The target is FabZ from Flavobacteriaceae: MNVFTKKITDKDFIGKLIPQKAPFVMVDKLLHFEEKKVVAGLTISEENIFSQNNKFTAPGLIEHMAQTVALYTGYQFFLKEEKAPIGYIGAIKKAEIFELPLVGTELKTTATILHDIMGVTLVAIETECDGKIIAASEMKTVLAN

The starting antibody Fv, numbered sequentially along each chain, is: VH: QVQLQESGPGLVKPSETLSLTCTVSGFLVKDHGWHWVRQAPGKGLEWLGVILFNGLTYYNTPFTSRLTISVDTSKNQFSLKLSSVTAADTAVYYCARIEQGAFKHWGQGTLVTVSS VL: EIVLTQSPDFQSVTPKEKVTITCRASQSISKYLHWYQQKPDQSPKLLIKHASELVSGIPSRFSGSGSGTDFTLTINSLEAEDAATYYCQQNKKAPRTFGQGTKLEIK

Modelled complex:
Amino acid sequence: MNVFTKKITDKDFIGKLIPQKAPFVMVDKLLHFEEKKVVAGLTISEENIFSQNNKFTAPGLIEHMAQTVALYTGYQFFLKEEKAPIGYIGAIKKAEIFELPLVGTELKTTATILHDIMGVTLVAIETECDGKIIAASEMKTVLAN
Amino acid sequence: QVQLQESGPGLVKPSETLSLTCTVSGFLVKDHGWHWVRQAPGKGLEWLGVILFNGLTYYNTPFTSRLTISVDTSKNQFSLKLSSVTAADTAVYYCARIEQGAFKHWGQGTLVTVSS
Amino acid sequence: EIVLTQSPDFQSVTPKEKVTITCRASQSISKYLHWYQQKPDQSPKLLIKHASELVSGIPSRFSGSGSGTDFTLTINSLEAEDAATYYCQQNKKAPRTFGQGTKLEIK
Repeated sequence: MNVFTKKITDKDFIGKLIPQKAPFVMVDKLLHFEEKKVVAGLTISEENIFSQNNKFTAPGLIEHMAQTVALYTGYQFFLKEEKAPIGYIGAIKKAEIFELPLVGTELKTTATILHDIMGVTLVAIETECDGKIIAASEMKTVLAN
Repeated sequence: QVQLQESGPGLVKPSETLSLTCTVSGFLVKDHGWHWVRQAPGKGLEWLGVILFNGLTYYNTPFTSRLTISVDTSKNQFSLKLSSVTAADTAVYYCARIEQGAFKHWGQGTLVTVSS
Repeated sequence: EIVLTQSPDFQSVTPKEKVTITCRASQSISKYLHWYQQKPDQSPKLLIKHASELVSGIPSRFSGSGSGTDFTLTINSLEAEDAATYYCQQNKKAPRTFGQGTKLEIK
């Protein structure tokens, strides 16, 4: 049963769901959550550590995608009222950056759980800006037992 | 030290609304999730629902149309309303708090009898 | 909904004996299974969390084991105060569910 009925835009709450802290937080919205899917957002600011020459950089996009996956786990364990396990990226595959977004734009990133076997998760991730897919990747993540 | 205490009427007439309050000390009610669990006389434990600190509620399936869990941050309390009660709702009602996924903190429980 | 089935429902036991209570889940719940003790007219008391983690203040004669679908609570040398009803409970998936209970009585 999916009970996600309201977007979450409280940055302090979002920050508690992931291990990164300011200024390294690259997600600021939880737009959708369900069993095998999460949608996260980020408003790109000029002050962001990955903003350069009025654009968000490729390393920033990869970090945003990784933090979208972390947000899925964080919210999943929030619903259980449990501390989320420590997770890390075991591999990044098929990373494609088609366009670097401008400062002032909104990212919408969808992470889809393809497989989840014994704490190893394969995730497909797509980032949109203005309705256009600008980046995609697959990540294999591992949760510490 | 966390302490939870249920309060409310011990007798409720059929078709009316059962209303209970849990008074919390040791934590701010706004910062945590809060649960109700009940136990009919001589029977097992039944989870009723939760209100999480973000306001999200989950109710067990038989109760989705009758149950409301809410918080009062000014009194540091949370509450249960169960509408349209029958004799089947006679039980000891517990408020509870989860710690690391498990029910660590429980109130004493209060018996509510549904009888005409 | 995940159904937890305990065995036995009831057991009459002799002090100092080893007692084993089982809990079977209708689908895998990994380690997300907890055990509670409830004495007459008292609130439940958490004994074991995450299948095998003994809670602080609980006597070491209590232990838990299992993962996936099959879980066991063990009392290695039963004491008279252990006469109670024992419940397993899962939090892998909503709704949170309890087993039907296992009542231990002193013979």

Every structure and effect described here is a computed prediction, with no experiment to confirm it.

## Heavy 101 and light 91

Is predicted binding to FabZ worse or better with heavy G101K + light N91D? Far worse. In the starting design, heavy G101 forms a backbone-to-backbone hydrogen bond with target E81, and light N91 hydrogen-bonds to target E82. The variant has no reliable pose. Lysine may crowd the backbone contact and aspartate may repel E82, but the pair does not separate these effects. The starting design remains the template, the best design so far and the basis for the next variant.

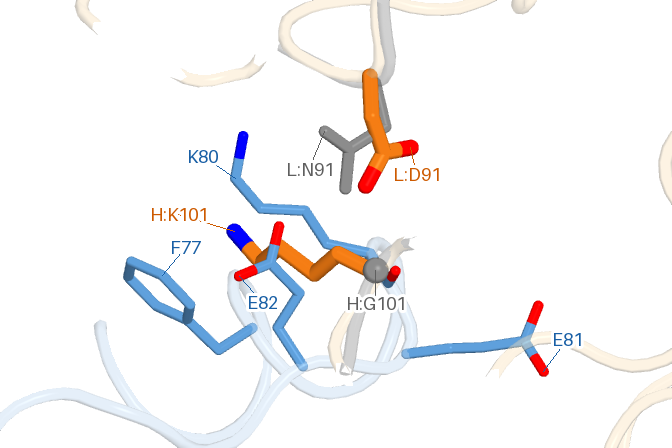
Heavy G101K + light N91D on the template's pose near target K80, E81 and E82, with old side chains gray, new ones orange and target residues blue. Here and below, any dashes link polar atoms that lie close in one sampled model; the text follows the consensus of the predictions, so the two can differ.

## Heavy 54

Does heavy N54W raise, lower or preserve modelled binding? It lowers it. Heavy N54 rests against target F78, and with tryptophan the complex cannot be placed with confidence. An aromatic neighbor might seem to suit another ring, but there may be too little room for one so large.

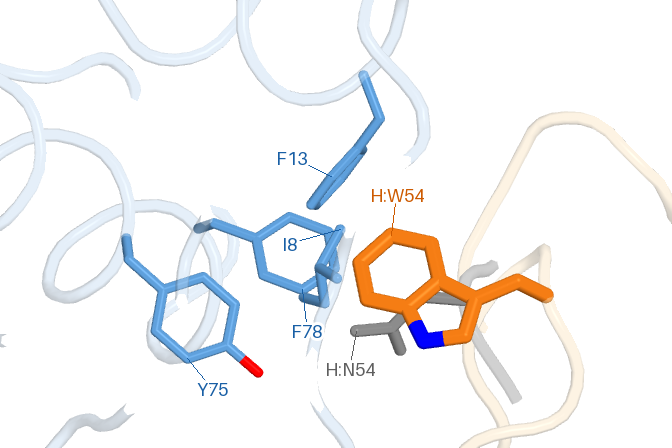
Heavy N54W on the template's pose, near target F13, Y75 and F78.

## Heavy 33 and 101

Does heavy G33H + G101K compromise recognition of the target? Yes, predicted recognition suffers badly. Heavy G33 only grazes target E81, while heavy G101 bonds to its backbone. No dependable pose emerges. Both mutations add a side chain where there was none, so crowding around E81 is plausible, though neither can be blamed alone.

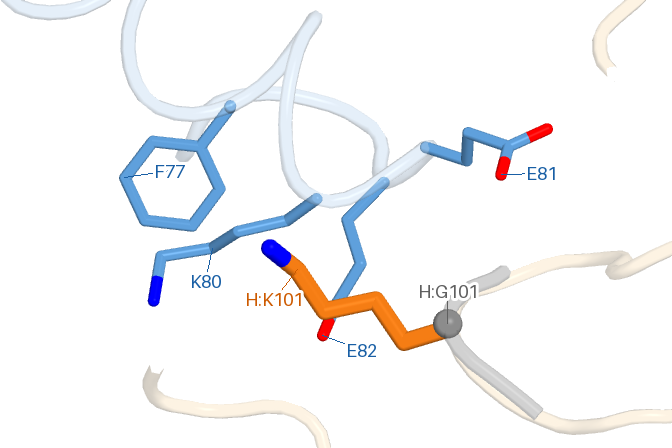
Heavy G101K on the template's pose, near target K80, E81 and E82.

## Heavy 98 and 100

Would the antibody bind better or worse after heavy I98A + Q100D? Worse, by the prediction. Heavy I98 lies against target E81, and heavy Q100 brushes target E81 and E82. The variant's placement is uncertain, but alanine probably gives up packing, while aspartate brings negative charge toward two glutamates.

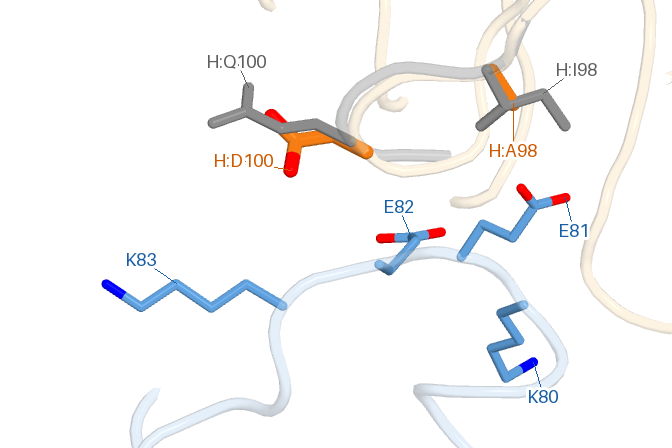
Heavy I98A + Q100D on the template's pose, near target E81 and E82.

## Heavy 56 and 58

Is heavy L56E + Y58F a gain-of-affinity change? Yes, predicted affinity improves greatly. Heavy L56 only skims target V3, Y75 and L79, whereas glutamate hydrogen-bonds to Y75, whose hydroxyl is a good partner for a carboxylate. Heavy F58 keeps the tyrosine's contact with target L79 but loses V3, and light A94 gains contact with target M1. The new hydrogen bond may explain the gain, although neither mutation is tested alone. This variant becomes the template.

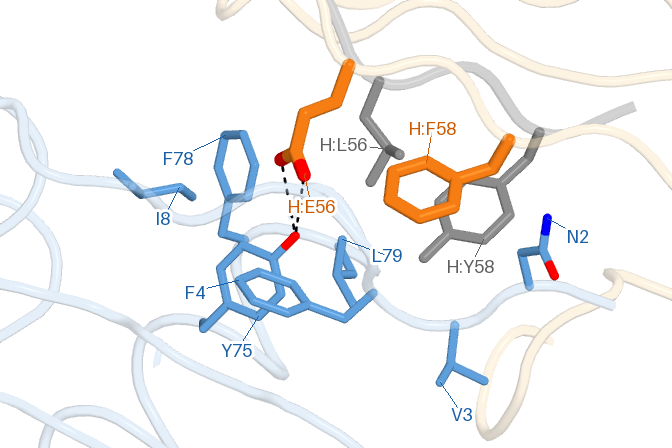
Heavy L56E + Y58F with target V3, Y75, F78 and L79.

## Heavy 54 and 56

Is computed binding worse or better with heavy N54E + E56N? Much worse. The template sets heavy N54 against target F78 and bonds heavy E56 to target Y75, while the variant finds no convincing pose. A charge may be unwelcome beside F78, and the shorter asparagine may fail to reach Y75.

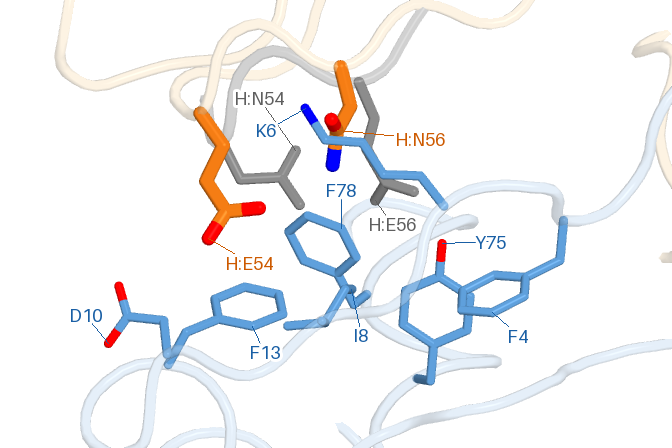
Heavy N54E + E56N on the template's pose, near target F13, Y75 and F78.

## Light 91

Is light N91R expected to raise, lower or preserve binding? To lower it sharply. In the template, light N91 makes a backbone hydrogen bond with target K80 and also bonds to target E82. Arginine could in principle pair with that glutamate, yet no trustworthy pose results. It may be too long for the site, or be repelled by K80.

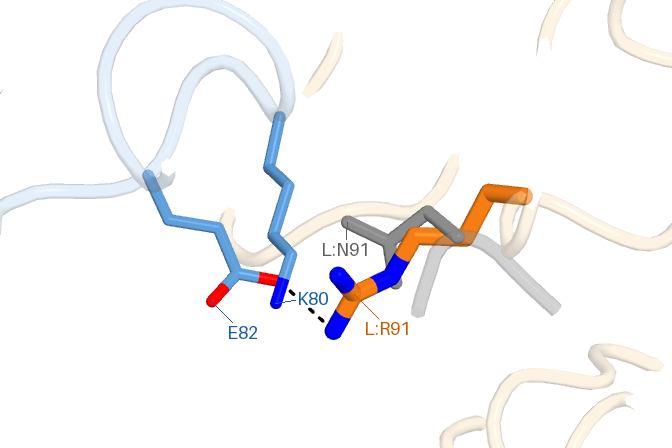
Light N91R with target K80 and E82.

## Heavy 54 on the current template

Does heavy N54W compromise recognition with heavy E56 and F58 in place? Yes, modelled recognition is severely compromised. Heavy N54 still meets target F78 in this template, and tryptophan again leaves the pose unresolved. A loss in both backgrounds suggests that the trouble lies with the bulky ring itself.

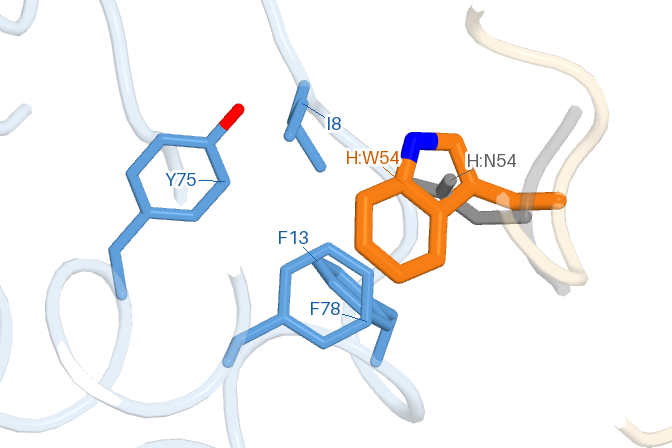
Heavy N54W on the current template's pose, near target I8, F13 and F78.

## Leucine at heavy 54

Would the antibody bind better or worse after heavy N54L? Far worse, as computed. Leucine contacts target F13 in place of F78, and light N91 loses its backbone hydrogen bond with target K80. Leucine is close to asparagine in size, so the amide's flat shape or polarity probably matters as well as bulk.

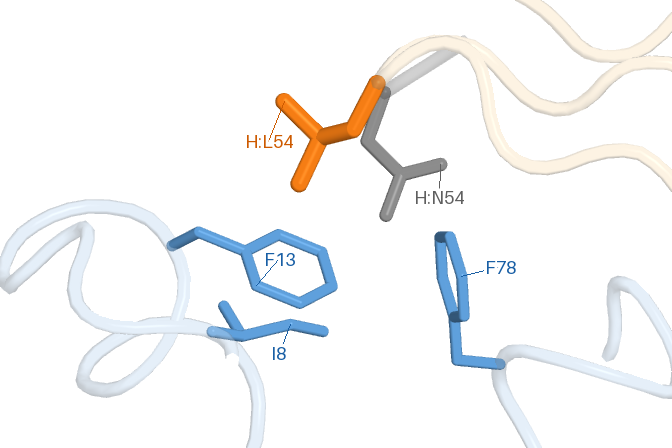
Heavy N54L with target I8, F13 and F78.

## Aromatics at heavy 54 and 56

Is heavy N54F + E56Y a gain-of-affinity change? No, it reduces predicted affinity. The antibody adopts a different pose, with heavy F54 against target K16 and heavy Y56 against target F13. These contacts apparently do not make up for the old ones, the packing against target F78 and the hydrogen bond to Y75.

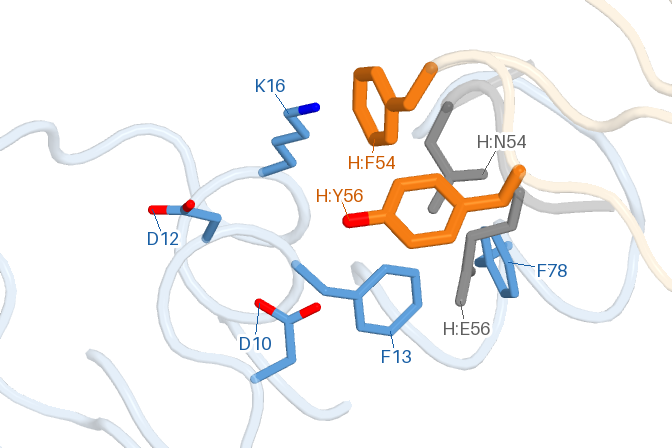
Heavy N54F + E56Y near target F13, K16 and F78, with the template laid onto the variant's pose.

## Heavy 52

Is modelled binding worse or better with heavy L52V? Worse. Heavy L52 spans target F78, L79 and E81, but the shorter valine reaches only F78. Heavy N54 also loses its contact with F78, and light N91 and K92 lose their backbone hydrogen bonds with target K80. Leucine's reach seems to help seat both chains.

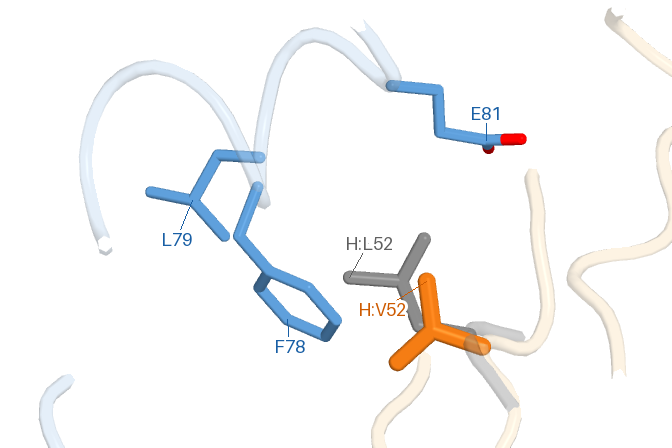
Heavy L52V with target F78, L79 and E81.

## Heavy 52 and light 93

Does heavy L52F + light K93Y raise, lower or preserve predicted binding? It lowers it. Phenylalanine keeps the leucine's contacts with target F78, L79 and E81, but light Y93 only brushes target E35, where lysine makes a salt bridge. Heavy N54 also parts from target F78, light A94 parts from target M1, and light N91 loses its backbone bond with target K80. The lost charge pair, a shift forced by the larger ring, or both could be responsible.

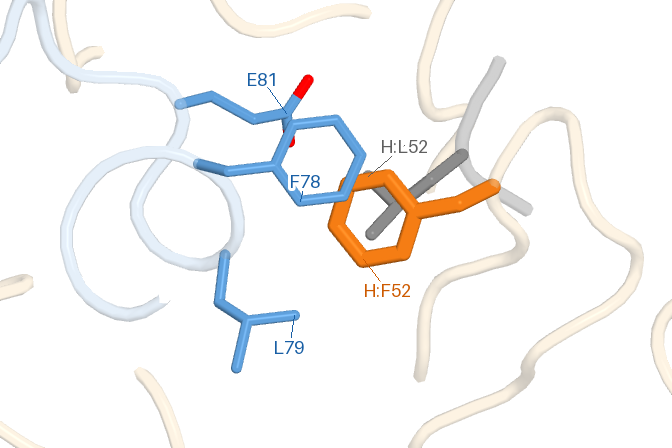
Heavy L52F with target F78, L79 and E81.

## Heavy 50 and 52

Does heavy V50H + L52E compromise recognition of FabZ? Yes, the computed loss is large. Heavy V50 lies just within reach of target E81, and heavy L52 covers target F78, L79 and E81. The variant cannot be positioned reliably. Glutamate probably suits neither the hydrophobic pair nor the like charge of E81, and histidine may add crowding.

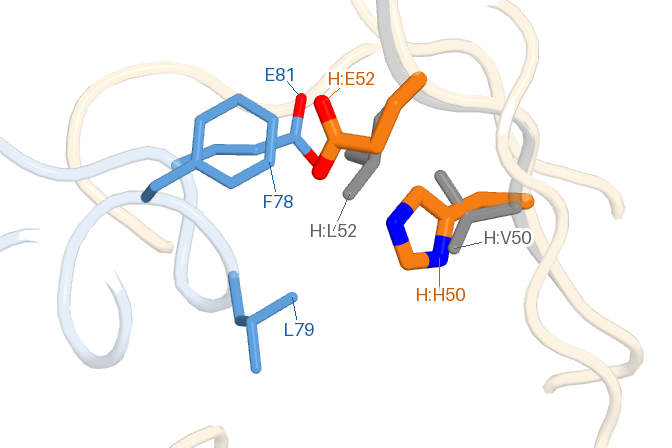
Heavy V50H + L52E on the template's pose, near target F78, L79 and E81.

## Light 96

Would the antibody bind better or worse after light R96N? Far worse, according to the prediction. Light R96 hydrogen-bonds to the backbone of target L79 and K80, and without it no credible pose appears. Arginine is well suited to the carbonyls exposed at the end of a helix, which asparagine is probably too short to reach.

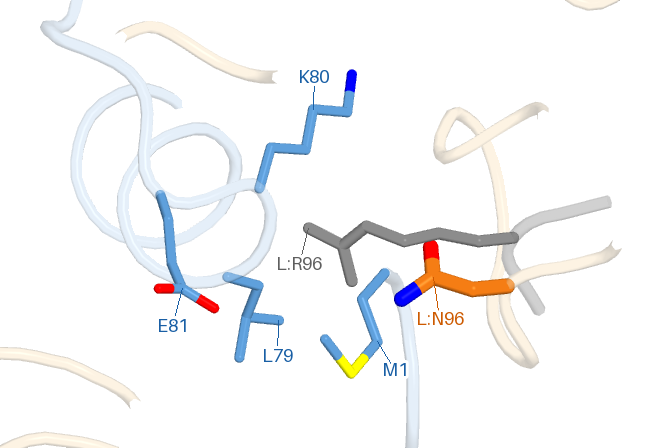
Light R96N with target M1, L79, K80 and E81.

## Aspartate at light 91

Is light N91D alone a gain-of-affinity mutation? No, it greatly reduces expected affinity. Light N91 bonds with target K80 and E82, whereas the variant's pose is in doubt. Aspartate has nearly the same shape but replaces a hydrogen-bond donor with a negative charge, likely a poor match for E82. Together with the arginine result, this points to a small, neutral residue here.

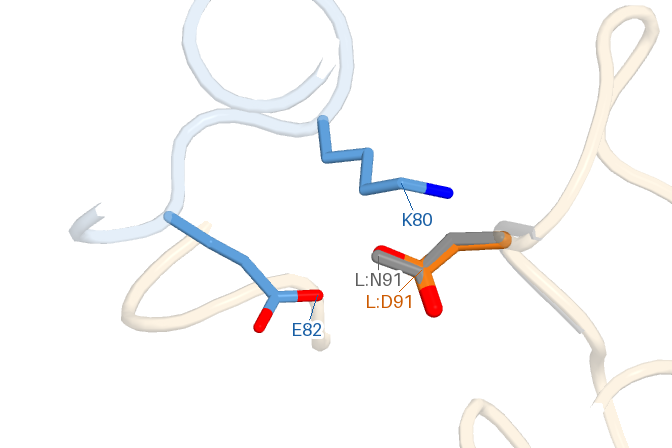
Light N91D on the template's pose, near target K80 and E82.

## Light 94

Is predicted binding worse or better with light A94L? Better. Alanine sits against target M1, while leucine makes only glancing contact with target V3 and L79. Elsewhere, heavy E56 gains packing with target Y75, heavy F58 with target V3, and light Y32 with target K80 in place of E82. Light N91 loses its bonds with both K80 and E82. The interface may settle more favorably overall, but these mixed changes do not clearly explain the gain. The mutation joins the template.

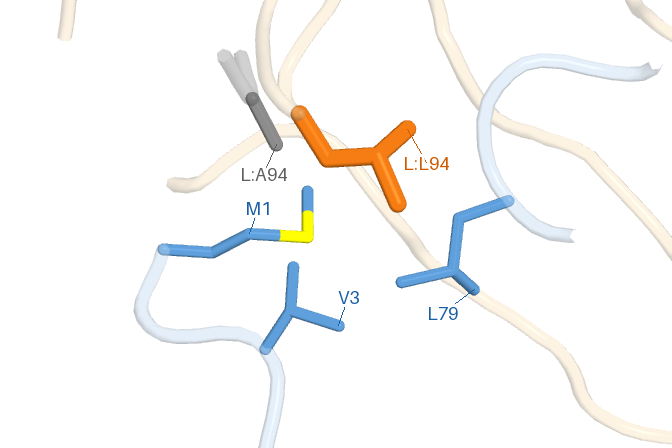
Light A94L with target M1, V3 and L79.

## Light 92

Does light K92D raise, lower or preserve modelled binding? It raises it. In the current template, light K92 hardly meets target K80, whereas aspartate forms both a backbone hydrogen bond and a salt bridge with it. Light Y32 also regains contact with target E82. Replacing a like charge with an opposite one is the likely benefit, and the mutation is kept.

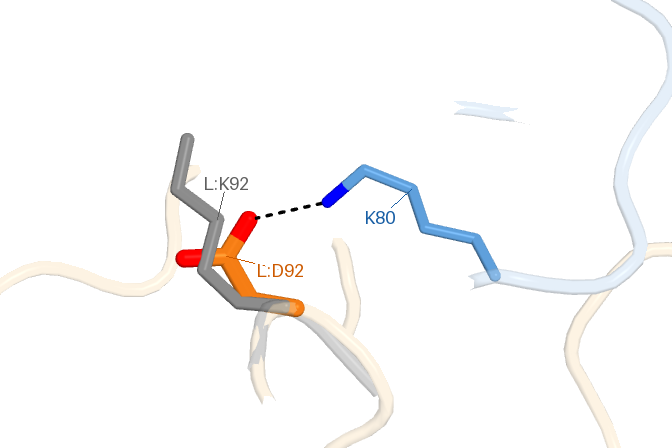
Light K92D with target K80.

## What does FabZ want from a binder?

The best design combines heavy L56E + Y58F with light K92D + A94L and is predicted to bind far better than the start: VH: QVQLQESGPGLVKPSETLSLTCTVSGFLVKDHGWHWVRQAPGKGLEWLGVILFNGETFYNTPFTSRLTISVDTSKNQFSLKLSSVTAADTAVYYCARIEQGAFKHWGQGTLVTVSS VL: EIVLTQSPDFQSVTPKEKVTITCRASQSISKYLHWYQQKPDQSPKLLIKHASELVSGIPSRFSGSGSGTDFTLTINSLEAEDAATYYCQQNDKLPRTFGQGTKLEIK

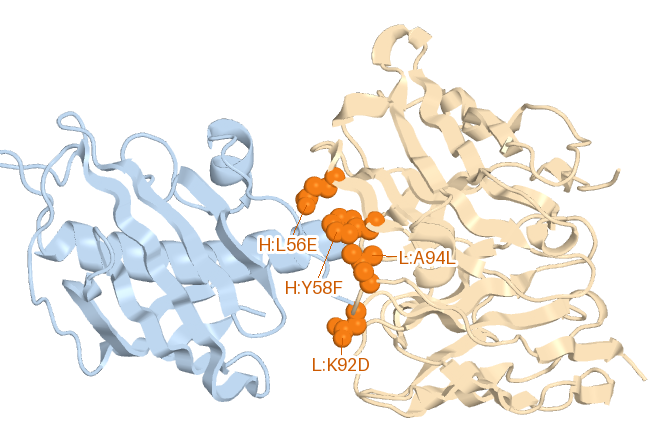
The whole final complex, with FabZ pale blue, the antibody pale orange and the side chains that differ from the start as orange spheres.

The predictions favor a binder that grips target F77 to E82, where a helix runs into a loop. On the hydrophobic side, they favor leucine at heavy 52 over target F78 and L79, with heavy F53 and a compact asparagine at heavy 54 against target F13 and F78. Heavy E56, bonding to target Y75, and heavy F58, against target V3 and L79, are favored as a pair.

Around target E81, the best design keeps a hydrogen bond from heavy H35, packing from heavy I98 and a close backbone approach by heavy G101, while light Y32 and H50 meet target E82. The predictions also favor a neutral amide at light 91, an acid at light 92 facing target K80, leucine at light 94 near target V3, and arginine at light 96 reaching the target backbone.

They disfavor large or hydrophobic replacements at heavy 54, shorter side chains at heavy 52 or light 96, and either charge at light 91. On the weaker evidence of paired mutations, they also argue against filling the space at heavy G33 and G101, adding acids near target F78 or E81, and giving up the salt bridge from light K93 to target E35.